Client: The target is the protein component of ribonuclease P from a Syntrophomonadaceae bacterium. What chemical problem does its site pose?

Consultant: It mixes charged and oily surfaces. Lysines and arginines lie alongside aromatic and aliphatic side chains, and a binder has to accommodate both. Every structure and binding outcome here is computed, not measured.

Client: The target sequence is: MLNDRKNLRIRKTQQYNNIYQNGRKLTSQCVIFFVLKNNLTINRYGIVASKKVGNAVVRNKAKRRIKSIIAEIDPRLKKGYDIVLVCRPLIGKVSYDQLKKDFSAAVRKIGIC

The starting minibinder, 63 residues long, is: MSEEELAKEQFLGEKEGTFTVFADDDSVPAQILSYKKAVKLVAKLLKKGIEVLVVNKEYDDDQ

A model of the two together, with the target as the first chain:
Amino acid sequence: MLNDRKNLRIRKTQQYNNIYQNGRKLTSQCVIFFVLKNNLTINRYGIVASKKVGNAVVRNKAKRRIKSIIAEIDPRLKKGYDIVLVCRPLIGKVSYDQLKKDFSAAVRKIGIC
Amino acid sequence: MSEEELAKEQFLGEKEGTFTVFADDDSVPAQILSYKKAVKLVAKLLKKGIEVLVVNKEYDDDQ
Repeated sequence: MLNDRKNLRIRKTQQYNNIYQNGRKLTSQCVIFFVLKNNLTINRYGIVASKKVGNAVVRNKAKRRIKSIIAEIDPRLKKGYDIVLVCRPLIGKVSYDQLKKDFSAAVRKIGIC
Repeated sequence: MSEEELAKEQFLGEKEGTFTVFADDDSVPAQILSYKKAVKLVAKLLKKGIEVLVVNKEYDDDQ
């Protein structure tokens, strides 16, 4: 499980803006990825869900599923990246296995695994 | 019916705070903008046939 208490989250608007402007953007079926090298020994994550994804229950479920996938794969990822994950509406309409396959393929394309 | 009115529908009734516009075109960077600027950008993208996703930054669930 991803632990939020140890600053593994991207929290400031300026951090998000820097990642959006300077990061590599890759769009998968369920998620838009923005990836930018940081100067740390860890990866940091931001998870963003538009109201187009659904109500608060649906959006929170989508975020929990992404956090679960991250917790599973982060140990095998290259470190030193800030990663923003933007949920697309399709995320609410796919199974966990479909989401995991979509996410994993995108991570391979980005080249951080 | 107007381009601006169609663009405003992407905001789902939200007008306060700042908004991030994500375009369904990997060459278009995401931008954090005021409501008025975000509406103009969305209208431009929709006119070009580019789908968008709008997120209100003040309701960002990354807590």

Take binder Asp24 to Ala, Lys57 to Ser and Asp60 to Met. Loop residue Asp24 pairs with target Arg88, while in the third helix Lys57 touches target Tyr16 and Asp60 touches target Val48.

Consultant: This mutant ranks higher and becomes the running best. Ala24 and Ser57 have no stable partners, but Met60 lies against target Tyr16, Tyr20 and Val48, and its backbone hydrogen-bonds to Tyr16. A flexible, nonpolar chain plausibly suits that patch, though the three mutations share the credit.

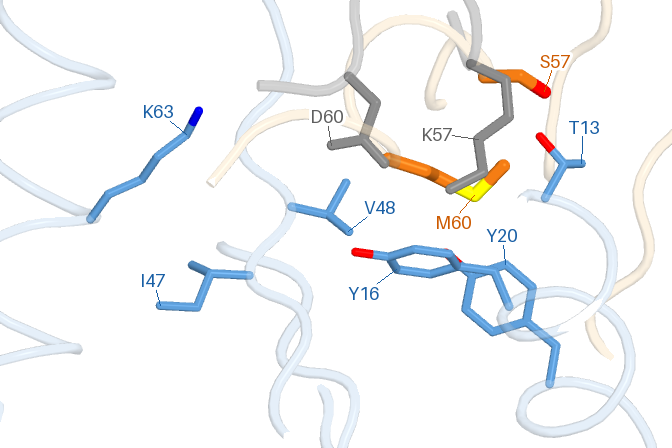
Asp60 to Met and Lys57 to Ser near target Tyr16, Tyr20 and Val48, with old side chains gray, new ones orange and target residues blue. Only one of the repeated predictions is pictured each time, with dashes for its possible hydrogen bonds; a bond that most other predictions lack is treated as absent in the text.

Client: What about Ala30 to Leu, Leu53 to Ile and Met60 to Leu? Loop residue Ala30 touches target Tyr20 and Phe34, third-strand Leu53 touches target Lys52, and Met60 covers its new patch.

Consultant: It ranks much lower. The binder shifts, Leu30 keeps the same partners, and Ile53 meets target Val86 and Arg88. Leu60 retains only target Tyr20, so a branched chain may lack methionine's reach.

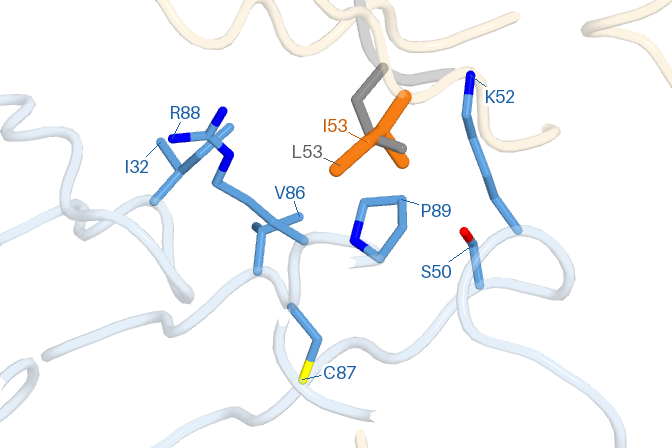
Leu53 to Ile among target Lys52, Val86 and Arg88.

Client: Consider Lys8 to Tyr, Ile32 to Glu and Tyr59 to Glu. Lys8 has no steady partner, the binder's second-strand Ile32 touches target Asn17, and Tyr59 lies along target Ala49, Ser50 and Lys51.

Consultant: The set is predicted to be very damaging. Tyr8 stays free, Glu32 hydrogen-bonds to target Asn17, and Glu59 pairs with target Lys51. Those gains may not repay lost nonpolar contact, including that of binder Phe22 with target Ile32.

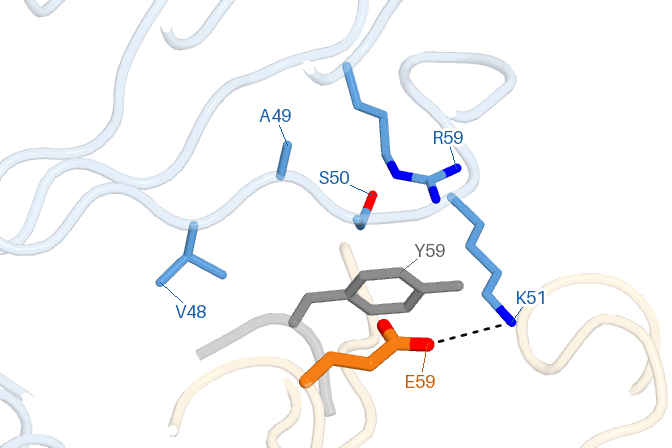
Tyr59 to Glu beside target Ala49, Ser50 and Lys51.

Client: And Leu12 to Gln, Thr20 to Trp and Phe22 to Tyr? Leu12 rests against target Lys51 and Lys52. In the first strand, Thr20 touches target Tyr20, and Phe22 touches target Tyr20, Ile32, Phe34 and Val86.

Consultant: This one ranks far lower, and no reliable bound arrangement emerges. Crowding near target Tyr20 or a hydroxyl in an oily patch could be responsible, but there are no contacts to judge by.

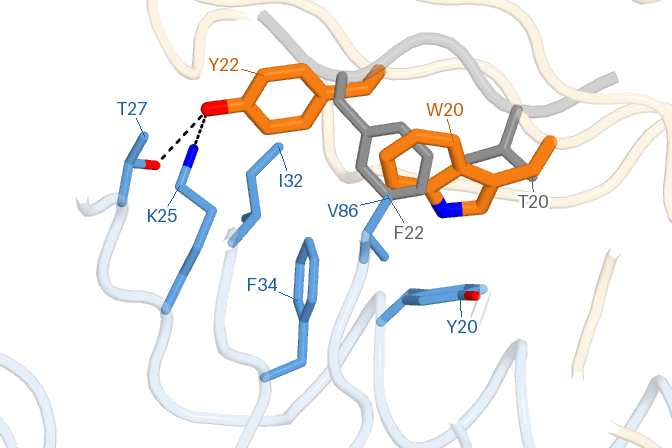
Phe22 to Tyr and Thr20 to Trp near target Tyr20, Phe34 and Val86.

Client: How do Leu53 to Val and Val55 to Ile fare? These third-strand residues touch target Lys52 and Ser50, respectively.

Consultant: The pair ranks lower. Val53 grazes target Ile32 and Val86, and Ile55 reaches target Tyr20, Val48 and Val86. However, the binder shifts, and its Tyr59 leaves target Ala49 and Ser50, which may outweigh the gain in this background.

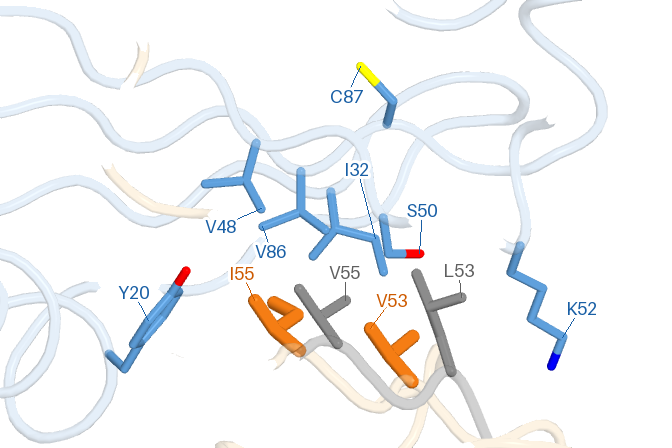
Val55 to Ile and Leu53 to Val near target Tyr20, Ile32, Val48 and Val86.

Client: Suppose we make Phe22 to Leu, Ala23 to Ser and Asp25 to Thr. Phe22 occupies its oily patch, and the other two hydrogen-bond through their backbones to target Lys25.

Consultant: That is predicted to be damaging. Ser23 keeps its bond, but Thr25 only brushes target Lys25, and Leu22 holds target Phe34 and Val86 while losing Tyr20 and Ile32. Either loss could matter.

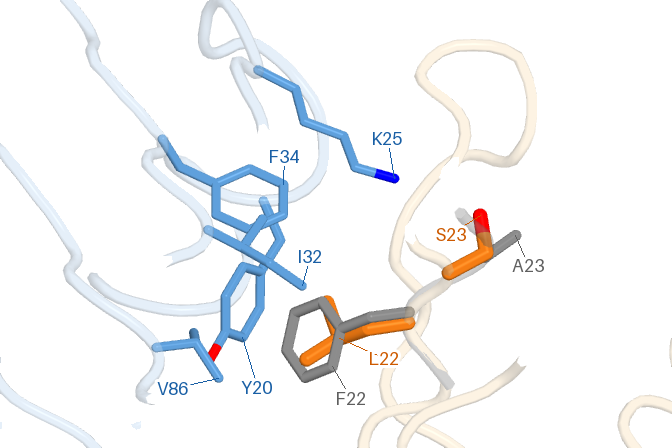
Phe22 to Leu and Ala23 to Ser near target Lys25, Phe34 and Val86.

Client: What of Ser57 to Lys, Tyr59 to Asp and Asp61 to Glu, all in the third helix? Ser57 is free, Tyr59 lies along target Ala49 to Lys51, and Asp61 skims target Arg11 and Thr13.

Consultant: They are predicted to be advantageous, giving a new running best. Lys57 brushes target Thr13, Asp59 touches target Ser50, and Glu61 meets target Lys12 and hydrogen-bonds to Thr13. Binder Glu51 also gains a salt bridge to target Arg88. Glutamate's extra reach may help, though no mutation is tested alone.

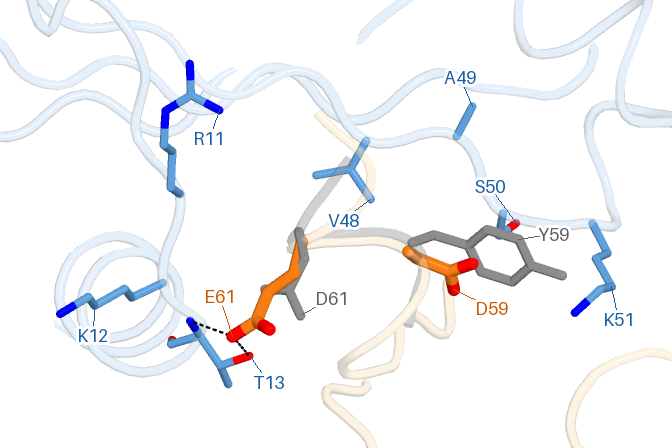
Tyr59 to Asp and Asp61 to Glu near target Lys12, Thr13 and Ser50.

Client: Now Phe11 to Trp, Phe22 to Trp and Glu58 to Ile. Phe11 touches target Lys52, Phe22 touches target Ile32, Phe34 and Val86, and Glu58 pairs with target Lys51.

Consultant: The mutant ranks far below the running best. Both tryptophans keep the old partners, and Trp22 adds target Tyr20. Ile58 cannot form the salt bridge, and binder Asp25 loses its backbone bond to target Lys25, so lost polar contacts may be the cost.

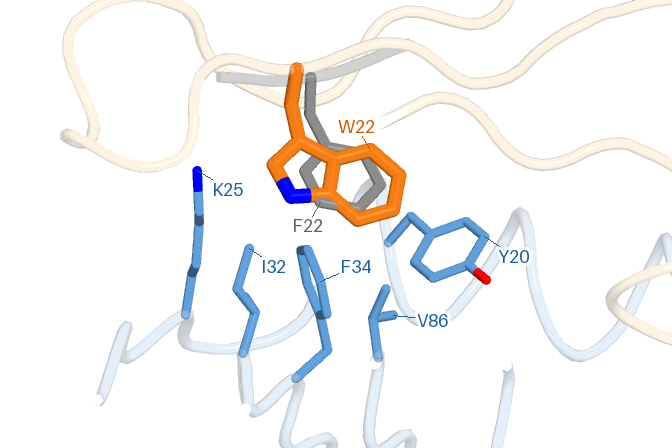
Phe22 to Trp among target Tyr20, Ile32, Phe34 and Val86.

Client: Where do Gln10 to Asp and Val55 to Trp land? First-helix Gln10 grazes target Lys52, and Val55 now touches target Tyr20 and Val48.

Consultant: Much lower. Asp10 pairs with target Lys52, while Trp55 hydrogen-bonds to target Tyr20 and spreads onto Phe34 and Val86. Its bulk may displace neighbours, since binder Phe22 leaves Val86 and binder Ala23 and Asp25 release target Lys25.

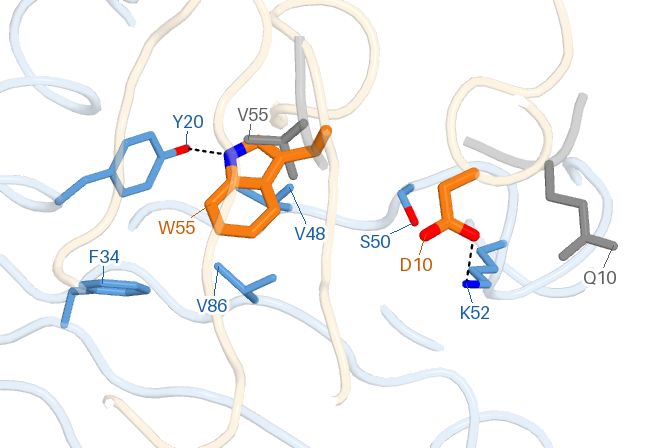
Val55 to Trp and Gln10 to Asp near target Tyr20, Phe34, Lys52 and Val86.

Client: Take Glu51 to Leu and Leu53 to Met. Loop residue Glu51 pairs with target Arg88, and Leu53 now touches target Ile32.

Consultant: The prediction is that they are highly damaging. Met53 keeps its partner, but Leu51 merely brushes target Arg88, and binder Asp62 loses a salt bridge to target Lys63. Losing charge pairs on this basic surface is the likely cause.

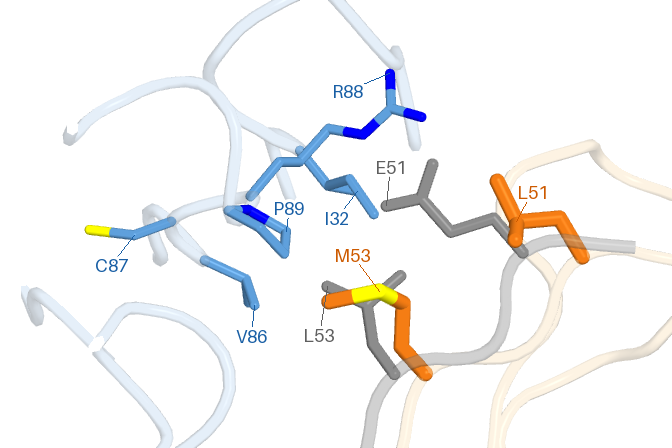
Leu53 to Met and Glu51 to Leu near target Ile32 and Arg88.

Client: And Lys15 to Trp, Glu51 to Leu and Met60 to Leu? Lys15 is a free loop residue, Glu51 holds target Arg88, and Met60 touches target Thr13, Tyr16 and Tyr20.

Consultant: This ranks far lower, with no trustworthy model of the complex. Both leucines have appeared in other lower-ranking mutants, which casts suspicion on them without clearing Trp15.

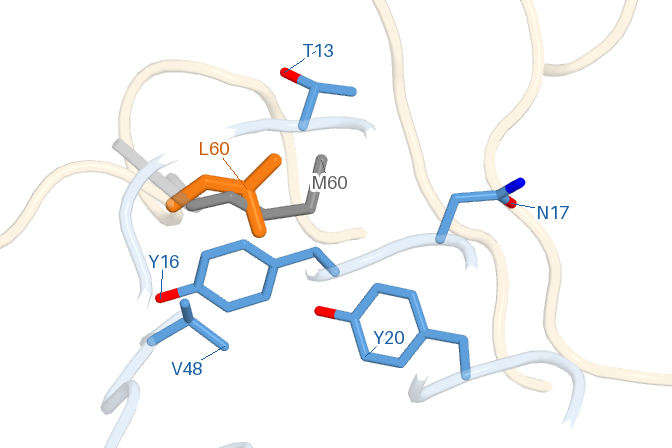
Met60 to Leu beside target Thr13, Tyr16 and Tyr20.

Client: What happens with Asp59 to Ser, Met60 to Ala and Glu61 to Tyr? Asp59 touches target Ser50, Met60 sits by the target's tyrosines, and Glu61 engages target Lys12 and Thr13.

Consultant: The mutant ranks lower. Ser59 has no lasting contact, and Ala60 only skims target Ile47 and Val48. Tyr61 meets target Thr13, Tyr16 and Val48, perhaps partly replacing methionine, but glutamate's hydrogen bonds are gone.

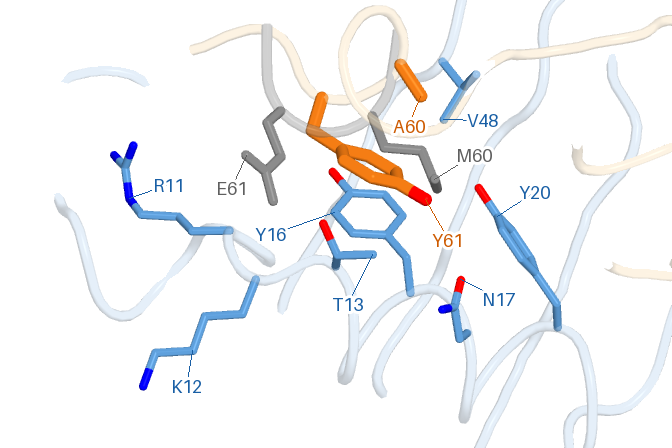
Met60 to Ala and Glu61 to Tyr near target Thr13, Tyr16 and Val48.

Client: Consider Ala43 to Lys, Val55 to Ile and Met60 to Asp. Second-helix Ala43 has no target partner, Val55 touches target Tyr20 and Val48, and Met60 touches target Thr13, Tyr16 and Tyr20.

Consultant: Together they are predicted to be severely damaging. Lys43 stays free, Ile55 touches target Val48 and Ser50, and Asp60 makes only glancing contact with methionine's partners. A short, charged chain probably suits those aromatic rings poorly.

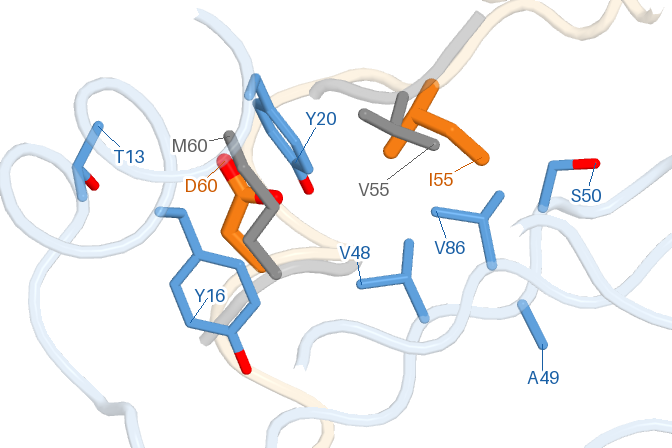
Met60 to Asp and Val55 to Ile near target Tyr16, Tyr20 and Val48.

Client: How about Ala23 to Thr, Val55 to Lys and Lys57 to Tyr? Ala23 bonds through its backbone to target Lys25, Val55 touches target Tyr20 and Val48, and Lys57 brushes target Thr13.

Consultant: It ranks much lower, although Thr23, Lys55 and Tyr57 add hydrogen bonds to target Lys25, Ala49 and Thr13, respectively. Lys55 loses target Tyr20 and brings positive charge to a nonpolar spot on a basic protein, a plausible penalty.

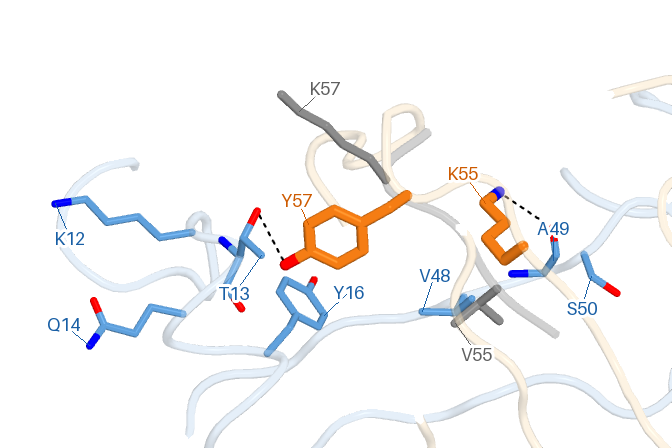
Val55 to Lys and Lys57 to Tyr near target Thr13, Val48 and Ala49.

Client: Suppose Asp26 to Asn, Ile32 to Arg and Glu51 to Asp. Asp26 grazes target Lys25, binder Ile32 touches target Asn17 and Gln21, and Glu51 pairs with target Arg88.

Consultant: The ranking is far lower, and the binder's placement is too uncertain to read. Added positive charge or a shortened acid might contribute, but that is conjecture.

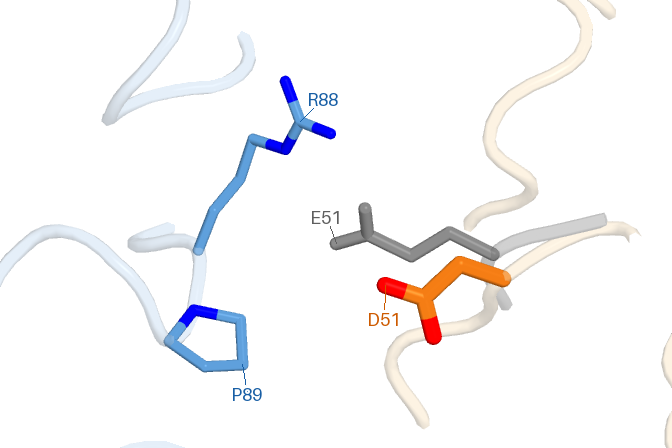
Glu51 to Asp near target Arg88 and Pro89, with the mutant laid onto the earlier design's pose.

Client: What about Gln10 to Tyr, Ala24 to Asp and Glu51 to Asp? Gln10 skims target Lys52, Ala24's backbone bonds to target Thr27, and Glu51 holds target Arg88.

Consultant: These are predicted to be strongly damaging. Tyr10 rests against target Lys52, and Asp24 takes over Arg88 but loses the Thr27 bond. Asp51 has no steady partner, suggesting that it is too short and that the substitute bridge does not compensate.

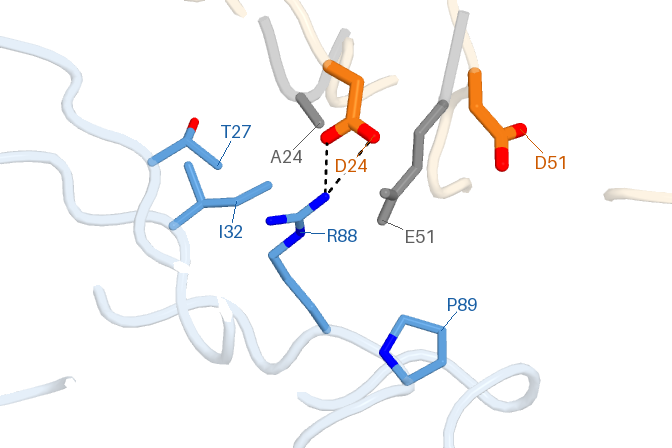
Ala24 to Asp and Glu51 to Asp near target Thr27 and Arg88.

Client: Take Phe22 to Ile and Lys57 to His. Phe22 touches target Ile32, Phe34 and Val86, and Lys57 grazes target Thr13.

Consultant: They are predicted to be tolerated, ranking about level, so the running best stays. Ile22 keeps those partners and adds target Tyr20, while His57 settles against Thr13. Covering the patch apparently does not require an aromatic ring.

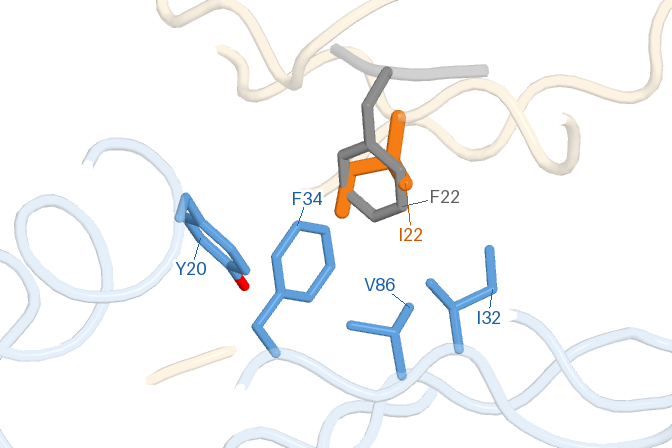
Phe22 to Ile among target Tyr20, Ile32, Phe34 and Val86.

Client: And Phe22 to Tyr, Asp26 to Gln and Leu53 to Phe? Phe22 has those same partners, Asp26 brushes target Lys25, and Leu53 touches target Ile32.

Consultant: This mutant ranks far lower. The binder shifts: Tyr22 hydrogen-bonds to target Asn17, Gln26 moves to target Tyr20 and Phe34, and Phe53 covers target Ile32 and Val86. The hydroxyl may draw residue 22 off its patch, or Phe53 may crowd it out.

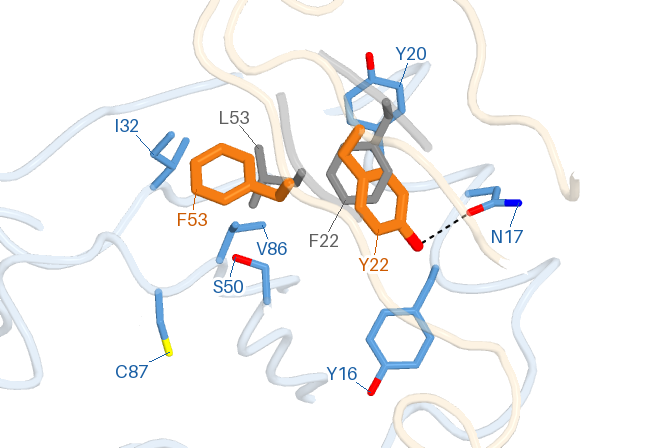
Phe22 to Tyr and Leu53 to Phe near target Asn17, Tyr20, Ile32 and Val86, with the old binder laid onto the new pose.

Client: What do Leu53 to Val and Val55 to Ile do in the present background? Leu53 touches target Ile32, and Val55 touches target Tyr20 and Val48.

Consultant: Here the pair ranks higher and becomes the running best. Val53 grazes target Ile32 and Val86, while Ile55 keeps valine's partners and adds Val86. The same pair ranked lower before, when the binder shifted and lost its Tyr59 contacts. With the third helix changed, the snugger fit may pay off, despite some lost contacts at binder Met60 and Glu61.

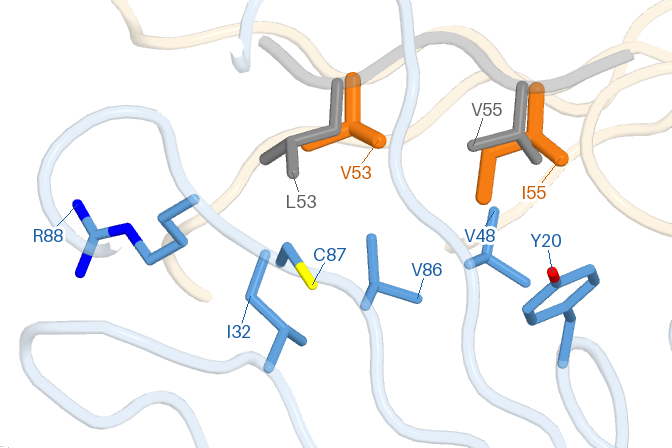
Val55 to Ile and Leu53 to Val near target Tyr20, Ile32, Val48 and Val86.

Client: Which design is best overall?

Consultant: That one, which ranks far higher than the start and has a confidently predicted interface. It carries Asp24 to Ala, Leu53 to Val, Val55 to Ile, Tyr59 to Asp, Asp60 to Met and Asp61 to Glu, with Lys57 restored.

Its sequence is: MSEEELAKEQFLGEKEGTFTVFAADDSVPAQILSYKKAVKLVAKLLKKGIEVVVINKEDMEDQ

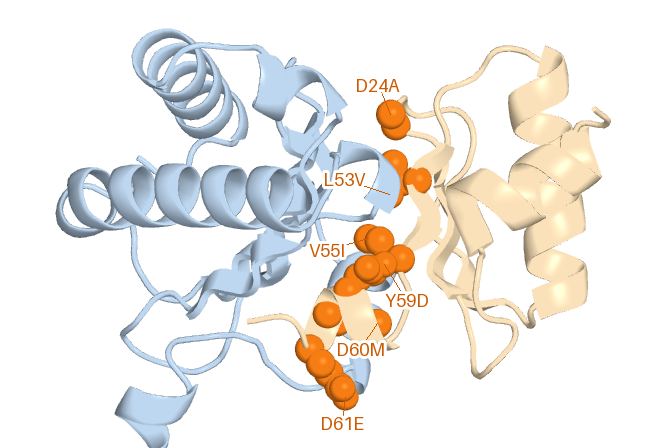
The whole final complex, with the target pale blue, the binder pale orange and side chains that differ from the start as orange spheres.

Client: So what does this target want from a binder?

Consultant: The predictions favor a nonpolar centre with polar anchors around it, though mutations made in groups leave individual roles inferred. Binder position 22 suits Phe or Ile against target Ile32, Phe34 and Val86. Position 55 suits Ile against target Tyr20, Val48 and Val86, given Val53 and the revised third helix. Position 60 suits flexible Met against target Thr13 and Tyr16.

Around these, the predictions favor Glu51 reaching target Arg88, Asp62 pairing with target Lys63, and backbone bonds from binder residues 23 to 25 to target Lys25 and Thr27.

They disfavor mutants with Tyr, Trp or Leu at 22, Trp or Lys at 55, Leu, Ala or Asp at 60, a charge at binder position 32, or a shortened or neutral residue 51. New contacts often come at the expense of existing ones, so judge each mutation in the design that will carry it.